The binder covers a surface of the nuclease A inhibitor-like protein from Oscillatoriales that is assembled from a helical stretch rich in aromatic residues and leucine, an acidic loop with its flanking strands, and a loop near the C-terminus.

Target sequence: MNPINTPLTEQLAELTNRLFWLSESEFPFQVIIWDTDRVTIEQLLKLTYHPPNTPVQTLTIHEFFAPALEGLGSFSYLLDQALIGRYRILYNYLTYYLDNIKVYRVGTHPIYIYIMGITRDENLAGIATQIIETIPQSSRIHPQ

Starting binder, a helical miniprotein of 63 residues: MSQIERIKAFLREKNPELYRELVRELERMRREGRDSEEDISRLAREFIRKIYRFVQEERERNQ

Modelled complex:
Amino acid sequence: MNPINTPLTEQLAELTNRLFWLSESEFPFQVIIWDTDRVTIEQLLKLTYHPPNTPVQTLTIHEFFAPALEGLGSFSYLLDQALIGRYRILYNYLTYYLDNIKVYRVGTHPIYIYIMGITRDENLAGIATQIIETIPQSSRIHPQ
Amino acid sequence: MSQIERIKAFLREKNPELYRELVRELERMRREGRDSEEDISRLAREFIRKIYRFVQEERERNQ
């Protein structure tokens, strides 16, 4: 139960306590809040301390969580059910309390993930993690 | 069926080499007395990460 007076960032920290995003990697989440209600890609990279030419891709929150929560013919049935339950609670909380959520994939090795939406106080807030994709995408060459 | 048994069944069919590795590690953990629920859960996560990598490698080979 989320108490009425609990700040969103404190609640997110509780929901992500000792929680990791399990994929090829297993990184924890960090809670993020920014003093702005929108970002350009350039501003995102500055706020997150990435070089200005870092590649950025976007996903919906549904696309990010789908492999774990709706993984038809995939790995969801191999995951621990308690872990899936925690992902479901986190997903539901984010979608209920944040508007216009975007998932940013920043960089390539590792890929930094920022799941950010707009709070009722009109700040961008959410959570961040990292993922490793060990196998290079054969169709892409990274600018450097 | 427990998580570790689901992982074993998947690997037995899809990647026998990883299956044998998992079985050997489970046997080692039992001999060393490190087979608590937490220990088994940690091993399961390790092999889930290996499965993710294996599936990505298969996708690259089949393109």
């Amino acid at each position: 139960m989320n108490p009425i007076n609990t700040p969103l960032t404190e609640q997110l920290a509780e929901l992500t306590n000792r929680l990791f995003w399990l994929s090829e990697s297993e990184f924890p989440f960090q809670v993020i809040i920014w003093d702005t209600d929108r970002v350009t890609i350039e501003q995102l990279l500055k706020l997150t301390y990435h070089p200005p030419n870092t590649p950025v891709q976007t996903l919906t929150i549904h696309e990010f969580f789908a492999p774990a929560l709706e993984g038809l013919g995939s790995f969801s049935y191999l995951l621990d059910q308690a872990l899936i339950g925690r992902y479901r609670i986190l997903y539901n909380y984010l979608t209920y309390y944040l508007d216009n959520i975007k998932v940013y994939r920043v960089g390539t090795h590792p890929i930094y993930i920022y799941i950010m939406g707009i709070t009722r106080d009109e700040n961008l807030a959410g959570i961040a993690t990292q993922i490793i994709e060990t196998i290079p995408q054969s169709s892409r060459i990274h600018p450097q | 069926m427990s998580q570790i048994e689901r992982i074993k069944a998947f690997l037995r069919e899809k990647n026998p080499e990883l299956y044998r590795e998992l079985v050997r590690e489970l046997e080692r953990m039992r001999r060393e007395g490190r087979d608590s629920e937490e220990d088994i859960s940690r091993l399961a996560r390790e092999f889930i990460r290996k499965i993710y990598r294996f599936v990505q490698e298969e996708r690259e080979r089949n393109q």

All structures and outcomes here are computed rather than measured, so real binding may differ. Each design is compared with the working design, the best one so far, which is initially the starting binder.

## Design 1

The binder first receives p.Gln3His/p.Phe10Arg/p.Glu60Leu. In helix 1, Gln3 hydrogen-bonds to the backbone of target Leu78 and touches Asp80, while Phe10 rests against Leu78. Glu60, in helix 3, grazes the target's C-terminal loop.

For this variant, we'd expect much weaker binding than the working design's. No reliable placement emerges, possibly because Arg10 brings charge against a hydrophobic leucine.

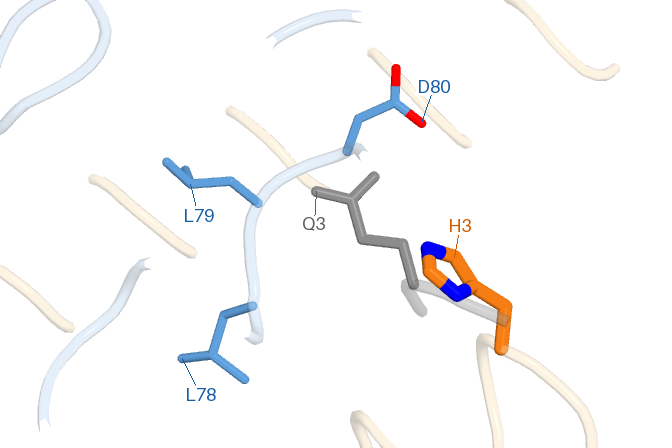
Here p.Gln3His is overlaid on the earlier pose, with the old side chain gray, the new one orange, and target Leu78, Leu79 and Asp80 blue. Only one of the repeated predictions is pictured each time, with dashes for its possible hydrogen bonds; only those that persist from model to model count as bonds in the text.

## Design 2

Next, p.Arg45Lys/p.Ile51Tyr/p.Tyr52Phe alters helix 3. Arg45 forms a salt bridge with target Glu26, Ile51 contacts target Phe75 and Leu78, and Tyr52 lies against target Ser23, Glu24 and Phe75.

With these substitutions, predicted affinity falls sharply. The binder's position becomes uncertain; crowding by the larger Tyr51 is one possible cause.

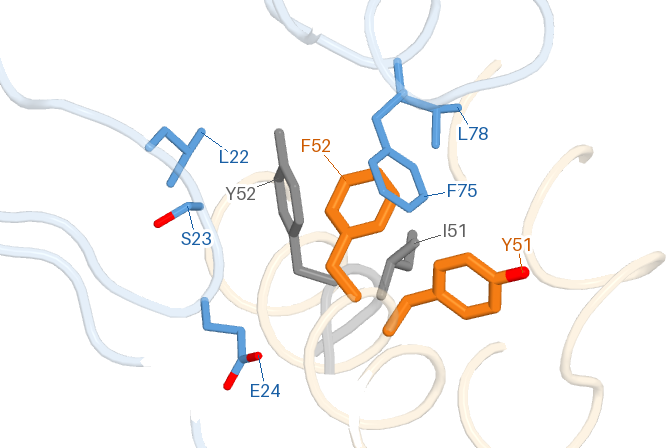
The substitutions p.Tyr52Phe/p.Ile51Tyr are overlaid on the earlier pose near target Ser23, Glu24, Phe75 and Leu78.

## Design 3

In p.Ile48Leu/p.Gln56Arg/p.Glu60Arg, all on helix 3, the outgoing Ile48 touches target Leu22, Leu78 and Leu79. Gln56 meets target Ile135, which Glu60 only brushes.

With these in place, the target is modelled as better engaged, and this becomes the working design. Leu48 trades target Leu79 for Phe75. Arg56 pairs with target Glu24, touches Glu133 and hydrogen-bonds to the Thr134 backbone, while Arg60 stays peripheral. Both hydrophobic fit and charge complementarity may contribute.

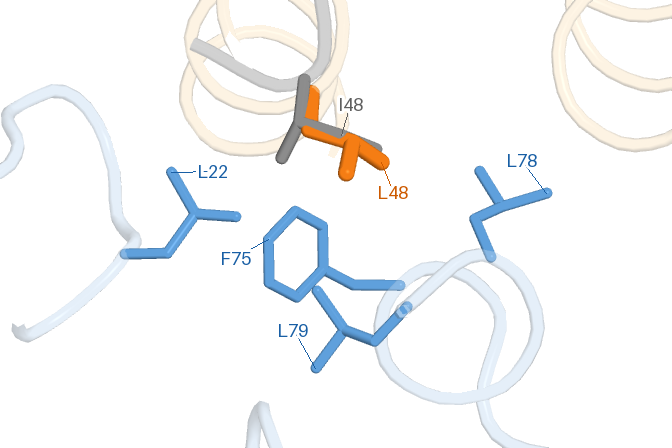
The substitution p.Ile48Leu appears among target Leu22, Phe75, Leu78 and Leu79.

## Design 4

The substitutions are p.Arg6Tyr/p.Arg49Gln/p.Glu57Asp. Arg6, in helix 1, hydrogen-bonds to the target backbone at Tyr77 and Leu79. Arg49 runs along the acidic loop to pair with target Glu26, and Glu57 is marginal.

We'd expect this variant to bind far more weakly. It has no dependable pose, plausibly because neither arginine's replacement reproduces its polar interactions.

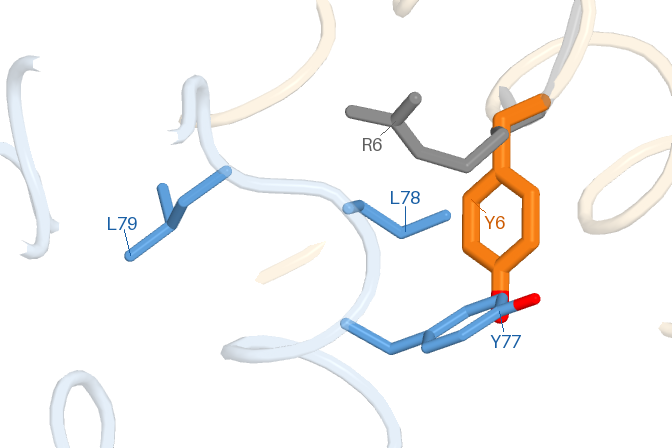
Here p.Arg6Tyr is superimposed on the earlier pose beside target Tyr77, Leu78 and Leu79.

## Design 5

Of the residues changed by p.Phe10Tyr/p.Arg42Glu/p.Ala44Gly, only Phe10 consistently touches the target, at Ser74 and Leu78.

Affinity is predicted to decrease greatly. Tyr10 keeps those contacts, although binder Gln3 leaves target Asp80. The contacts explain little; flexible Gly44 may destabilize helix 3.

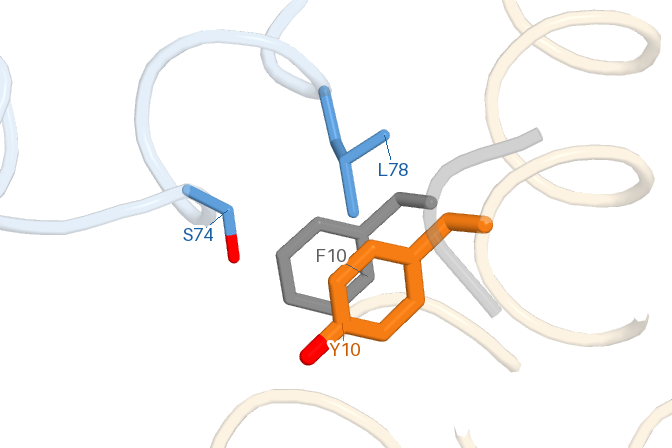
The substitution p.Phe10Tyr is shown with target Ser74 and Leu78.

## Design 6

With p.Glu17Ala/p.Arg34Lys/p.Val55Met, the changes span helix 2, a loop and helix 3. Glu17 and Arg34 have no lasting target contact, and Val55 just reaches target Ser74.

Modelled engagement improves, and all three substitutions enter the working design. Met55 settles against target Ser74 and Phe75. Its longer, flexible side chain is the likeliest contributor, since Ala17 and Lys34 remain off the interface, but its effect is not isolated.

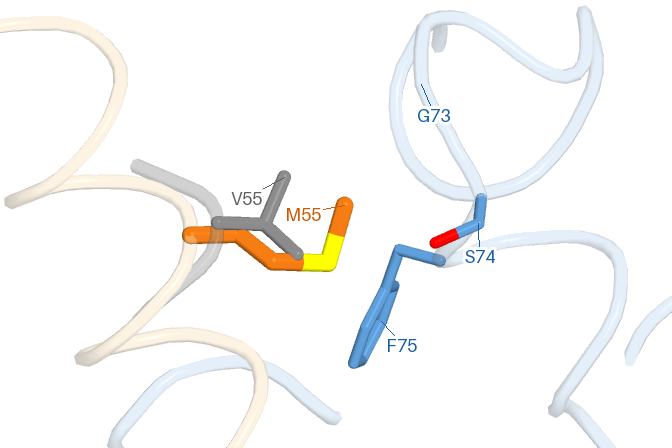
The substitution p.Val55Met sits beside target Gly73, Ser74 and Phe75.

## Design 7

Now comes p.Arg6Ile/p.Tyr52Arg/p.Arg53His. Arg6 bonds to the target backbone, Tyr52 contacts target Ser23, Glu24, Pro67 and Phe75, and Arg53 forms a salt bridge with target Glu24.

We'd expect binding far below the working design's. No pose is trustworthy. Isoleucine's side chain cannot hydrogen-bond and histidine is mostly uncharged, which may compound the loss of the tyrosine ring.

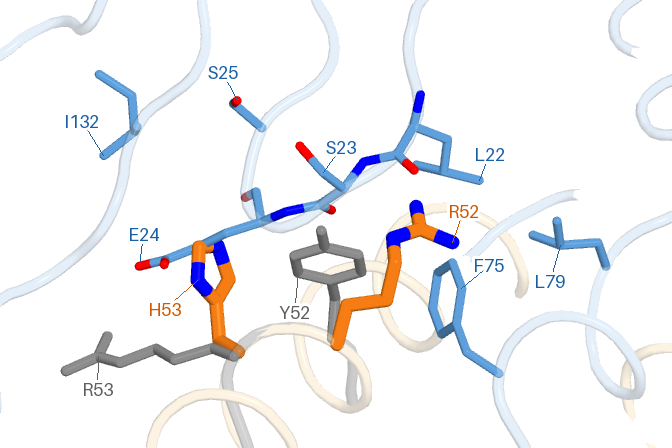
The pair p.Tyr52Arg/p.Arg53His is overlaid on the earlier pose near target Ser23, Glu24 and Phe75.

## Design 8

In p.Leu48Ile/p.Arg49Gln/p.Arg53Ala, the departing Leu48 contacts target Leu22, Phe75 and Leu78, while Arg49 and Arg53 pair with target Glu26 and Glu24, respectively.

Computed affinity drops steeply. Ile48 shifts from target Phe75 back to Leu79. Gln49 and Ala53 still touch the acidic loop but form no salt bridges, suggesting that contact alone cannot replace opposite charge.

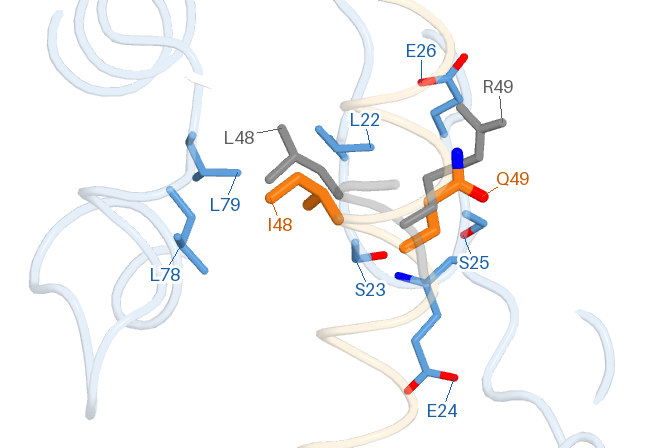
The pair p.Arg49Gln/p.Leu48Ile appears with target Leu22, Glu24, Glu26, Leu78 and Leu79.

## Design 9

This design carries p.Arg6Trp/p.Met55Tyr/p.Arg56Asn. Arg6 bonds to the backbone of target Tyr77 and Leu79, and Arg56 to that of Thr134. Met55 covers target Ser74 and Phe75.

With these substitutions, the target is predicted to be engaged much worse. Trp6 leans on target Tyr77, Tyr55 meets target Leu72 and Phe75, and Asn56 hydrogen-bonds to target Glu24. The arginines' backbone bonds vanish, and binder Leu48 and Tyr52 lose Phe75; either change could matter.

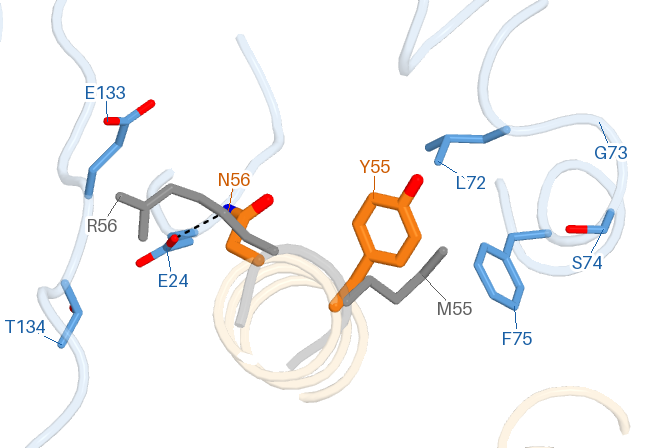
The pair p.Met55Tyr/p.Arg56Asn is shown with target Glu24, Leu72, Phe75 and Thr134.

## Design 10

For p.Ile7Met/p.Arg12Lys/p.Arg56Gln, the existing contacts are Ile7 with target Leu78, and Arg56 with target Glu133 and Thr134. Arg12 has no steady partner.

We'd expect considerably weaker binding. Met7 only skims Leu78 and Gln56 only skims target Ile135, suggesting a looser grip at both sites. Binder Glu57 and Arg60 gain contact with Ile135, apparently without compensating.

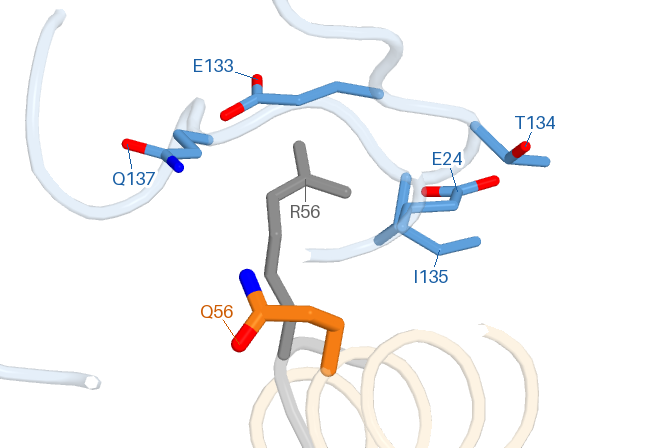
The substitution p.Arg56Gln appears near target Glu133, Thr134 and Ile135.

## Design 11

The set p.Arg6Glu/p.Ile7Leu/p.Leu48Lys surrounds target Leu78: Ile7 and Leu48 touch it, and Arg6 bonds to the backbone on either side.

Predicted affinity decreases markedly, and the binder cannot be placed with confidence. Lys48 would probably bury a charge among hydrophobic residues, while Glu6 cannot donate arginine's hydrogen bonds.

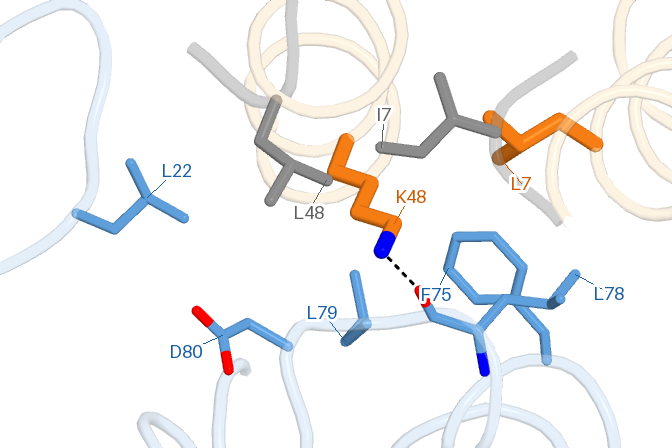
The pair p.Leu48Lys/p.Ile7Leu is drawn with target Leu22, Phe75 and Leu78.

## Design 12

In p.Arg45Glu/p.Leu48Phe/p.Arg53Asn, the outgoing arginines pair with target Glu26 and Glu24, and Leu48 nestles among target Leu22, Phe75 and Leu78.

Modelled engagement is far poorer, with no settled pose. Glu45 may repel Glu26, Phe48 may be too bulky, and Asn53 offers no charge.

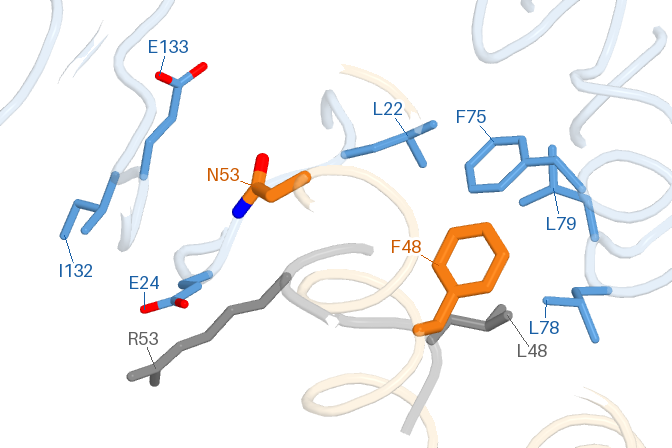
The pair p.Leu48Phe/p.Arg53Asn appears with target Leu22, Glu24, Phe75 and Leu78.

## Design 13

Next is p.Leu48Val/p.Ile51Leu/p.Arg59His. Leu48 and Ile51 both touch target Leu78, whereas Arg59 makes no sustained contact.

For this variant, we'd expect much weaker binding. Leu51 retains Leu78, but the shorter Val48 reaches only target Leu22 and Phe75. Position 48 may therefore depend on shape as well as hydrophobicity.

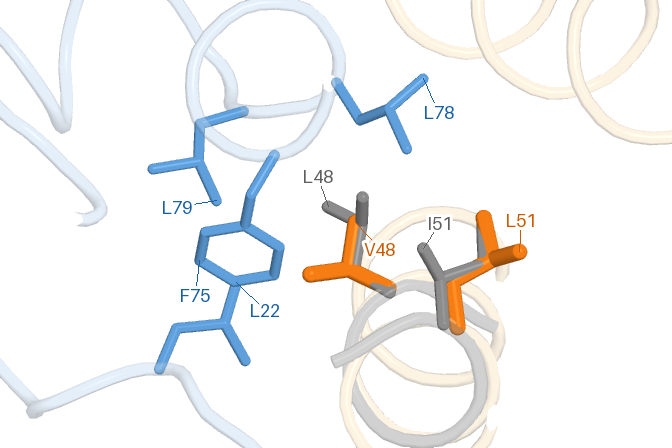
The pair p.Leu48Val/p.Ile51Leu is shown among target Leu22, Phe75, Leu78 and Leu79.

## Design 14

The combination p.Phe10Tyr/p.Met29Ala/p.Arg42Glu replaces Phe10, which rests on target Leu78, and two residues off the interface in helices 2 and 3.

Affinity is predicted to increase, and the working design takes all three substitutions. Tyr10 still touches Leu78 and the others gain nothing, so contacts do not explain the gain. Design 5 shares Tyr10 and Glu42, which casts suspicion on its Gly44, although the two designs also differ elsewhere.

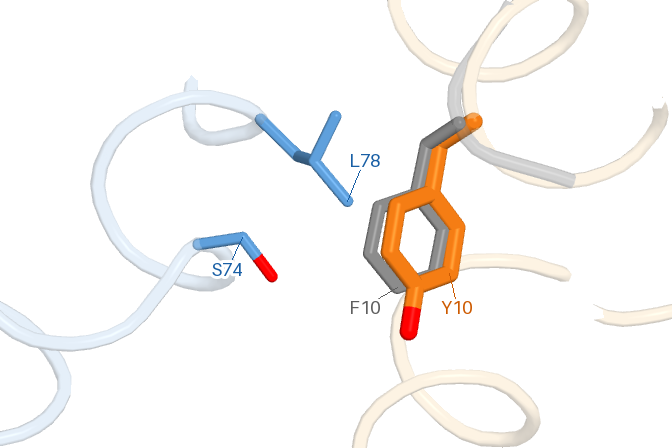
The substitution p.Phe10Tyr lies beside target Ser74 and Leu78.

## Design 15

In p.Gln3Asn/p.Met55Val/p.Arg56Asn, Gln3 starts out contacting target Leu78 and Asp80, Met55 target Ser74 and Phe75, and Arg56 target Glu133 and Thr134.

With these in place, computed engagement is much worse. Asn3 keeps the Leu78 backbone bond but loses Asp80, Val55 has no stable contact, and Asn56 switches to target Glu24. All three are shorter, so insufficient reach is a reasonable inference.

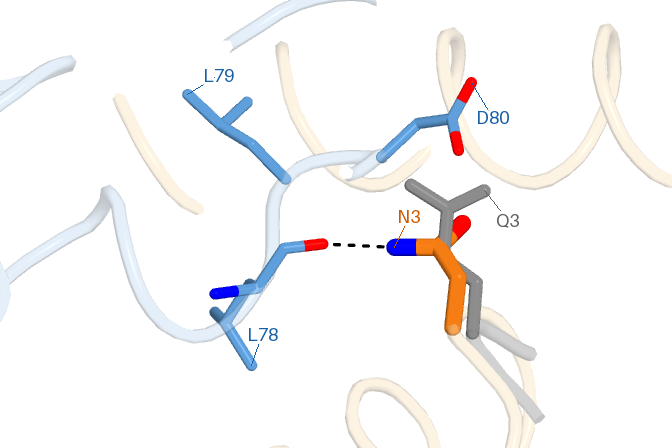
The substitution p.Gln3Asn appears with target Leu78, Leu79 and Asp80.

## Design 16

The set p.Arg45Gln/p.Arg49Gln/p.Ile51Phe changes the arginines paired with target Glu26 and the isoleucine against target Leu78.

We'd expect binding to weaken greatly. No convincing pose results, perhaps because neutral glutamines leave Glu26 without a countercharge and Phe51 crowds its neighbours.

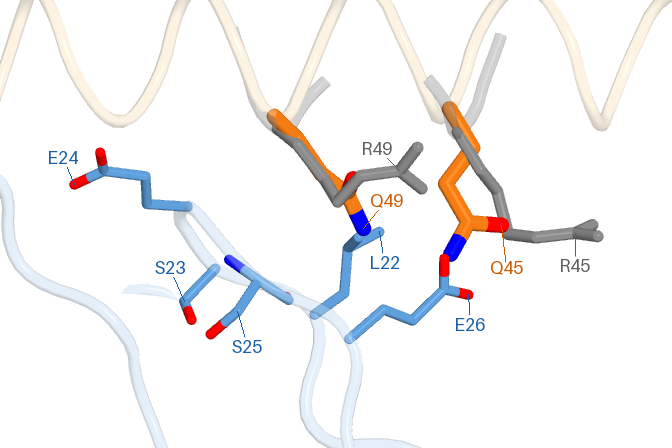
The pair p.Arg49Gln/p.Arg45Gln is superimposed on the earlier pose along target Leu22 through Glu26.

## Design 17

In p.Arg6Trp/p.Arg53Lys/p.Met55Tyr, the outgoing Arg6 bonds to the target backbone, Arg53 pairs with target Glu24, and Met55 covers target Ser74 and Phe75.

Predicted affinity falls substantially, and the placement is unreliable. Lysine preserves the charge, so the new aromatic rings, shared with design 9, are plausible causes.

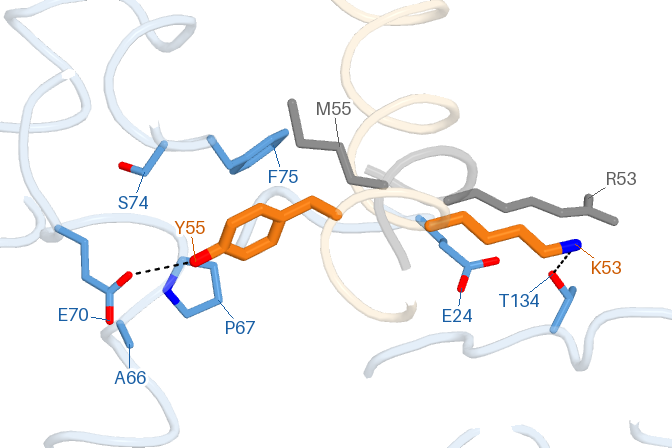
The pair p.Arg53Lys/p.Met55Tyr is drawn near target Glu24, Ser74, Phe75 and Thr134.

## What the predictions favor

Design 14 is the best overall, with a confidently modelled interface and far better predicted binding than the start. It accumulates p.Phe10Tyr/p.Glu17Ala/p.Met29Ala/p.Arg34Lys/p.Arg42Glu/p.Ile48Leu/p.Val55Met/p.Gln56Arg/p.Glu60Arg.

Final sequence: MSQIERIKAYLREKNPALYRELVRELERARREGKDSEEDISELAREFLRKIYRFMREERRRNQ

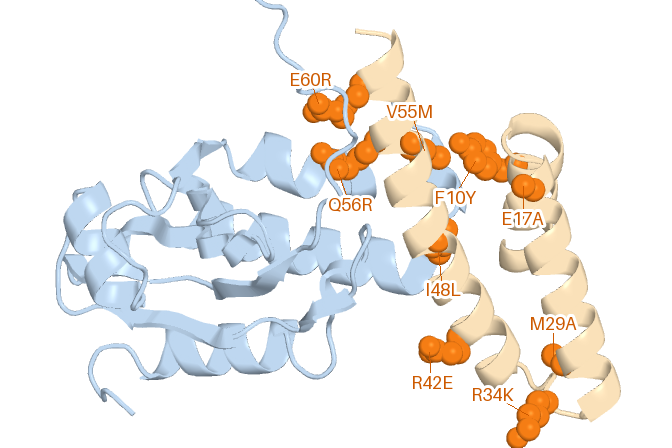
The final complex shows the target in pale blue and the binder in pale orange, with side chains that differ from the start as orange spheres.

The predictions favor a closely fitted hydrophobic centre. Binder Leu48 sits among target Leu22, Phe75 and Leu78; binder Ile7, Ile51 and an aromatic residue at 10 surround Leu78; and binder Tyr52 and Met55 cover Phe75.

Around that centre, they favor long polar side chains. Binder arginines at 45, 49 and 53 complement target Glu26 and Glu24, while Gln3, Arg6 and Arg56 hydrogen-bond to the target backbone.

Designs fare poorly in the predictions when they put charge in the centre, add aromatic bulk at 48, 51 or 55, shorten the side chains at 55 and 56, or replace those arginines. Because substitutions always come in groups, each preference remains an inference.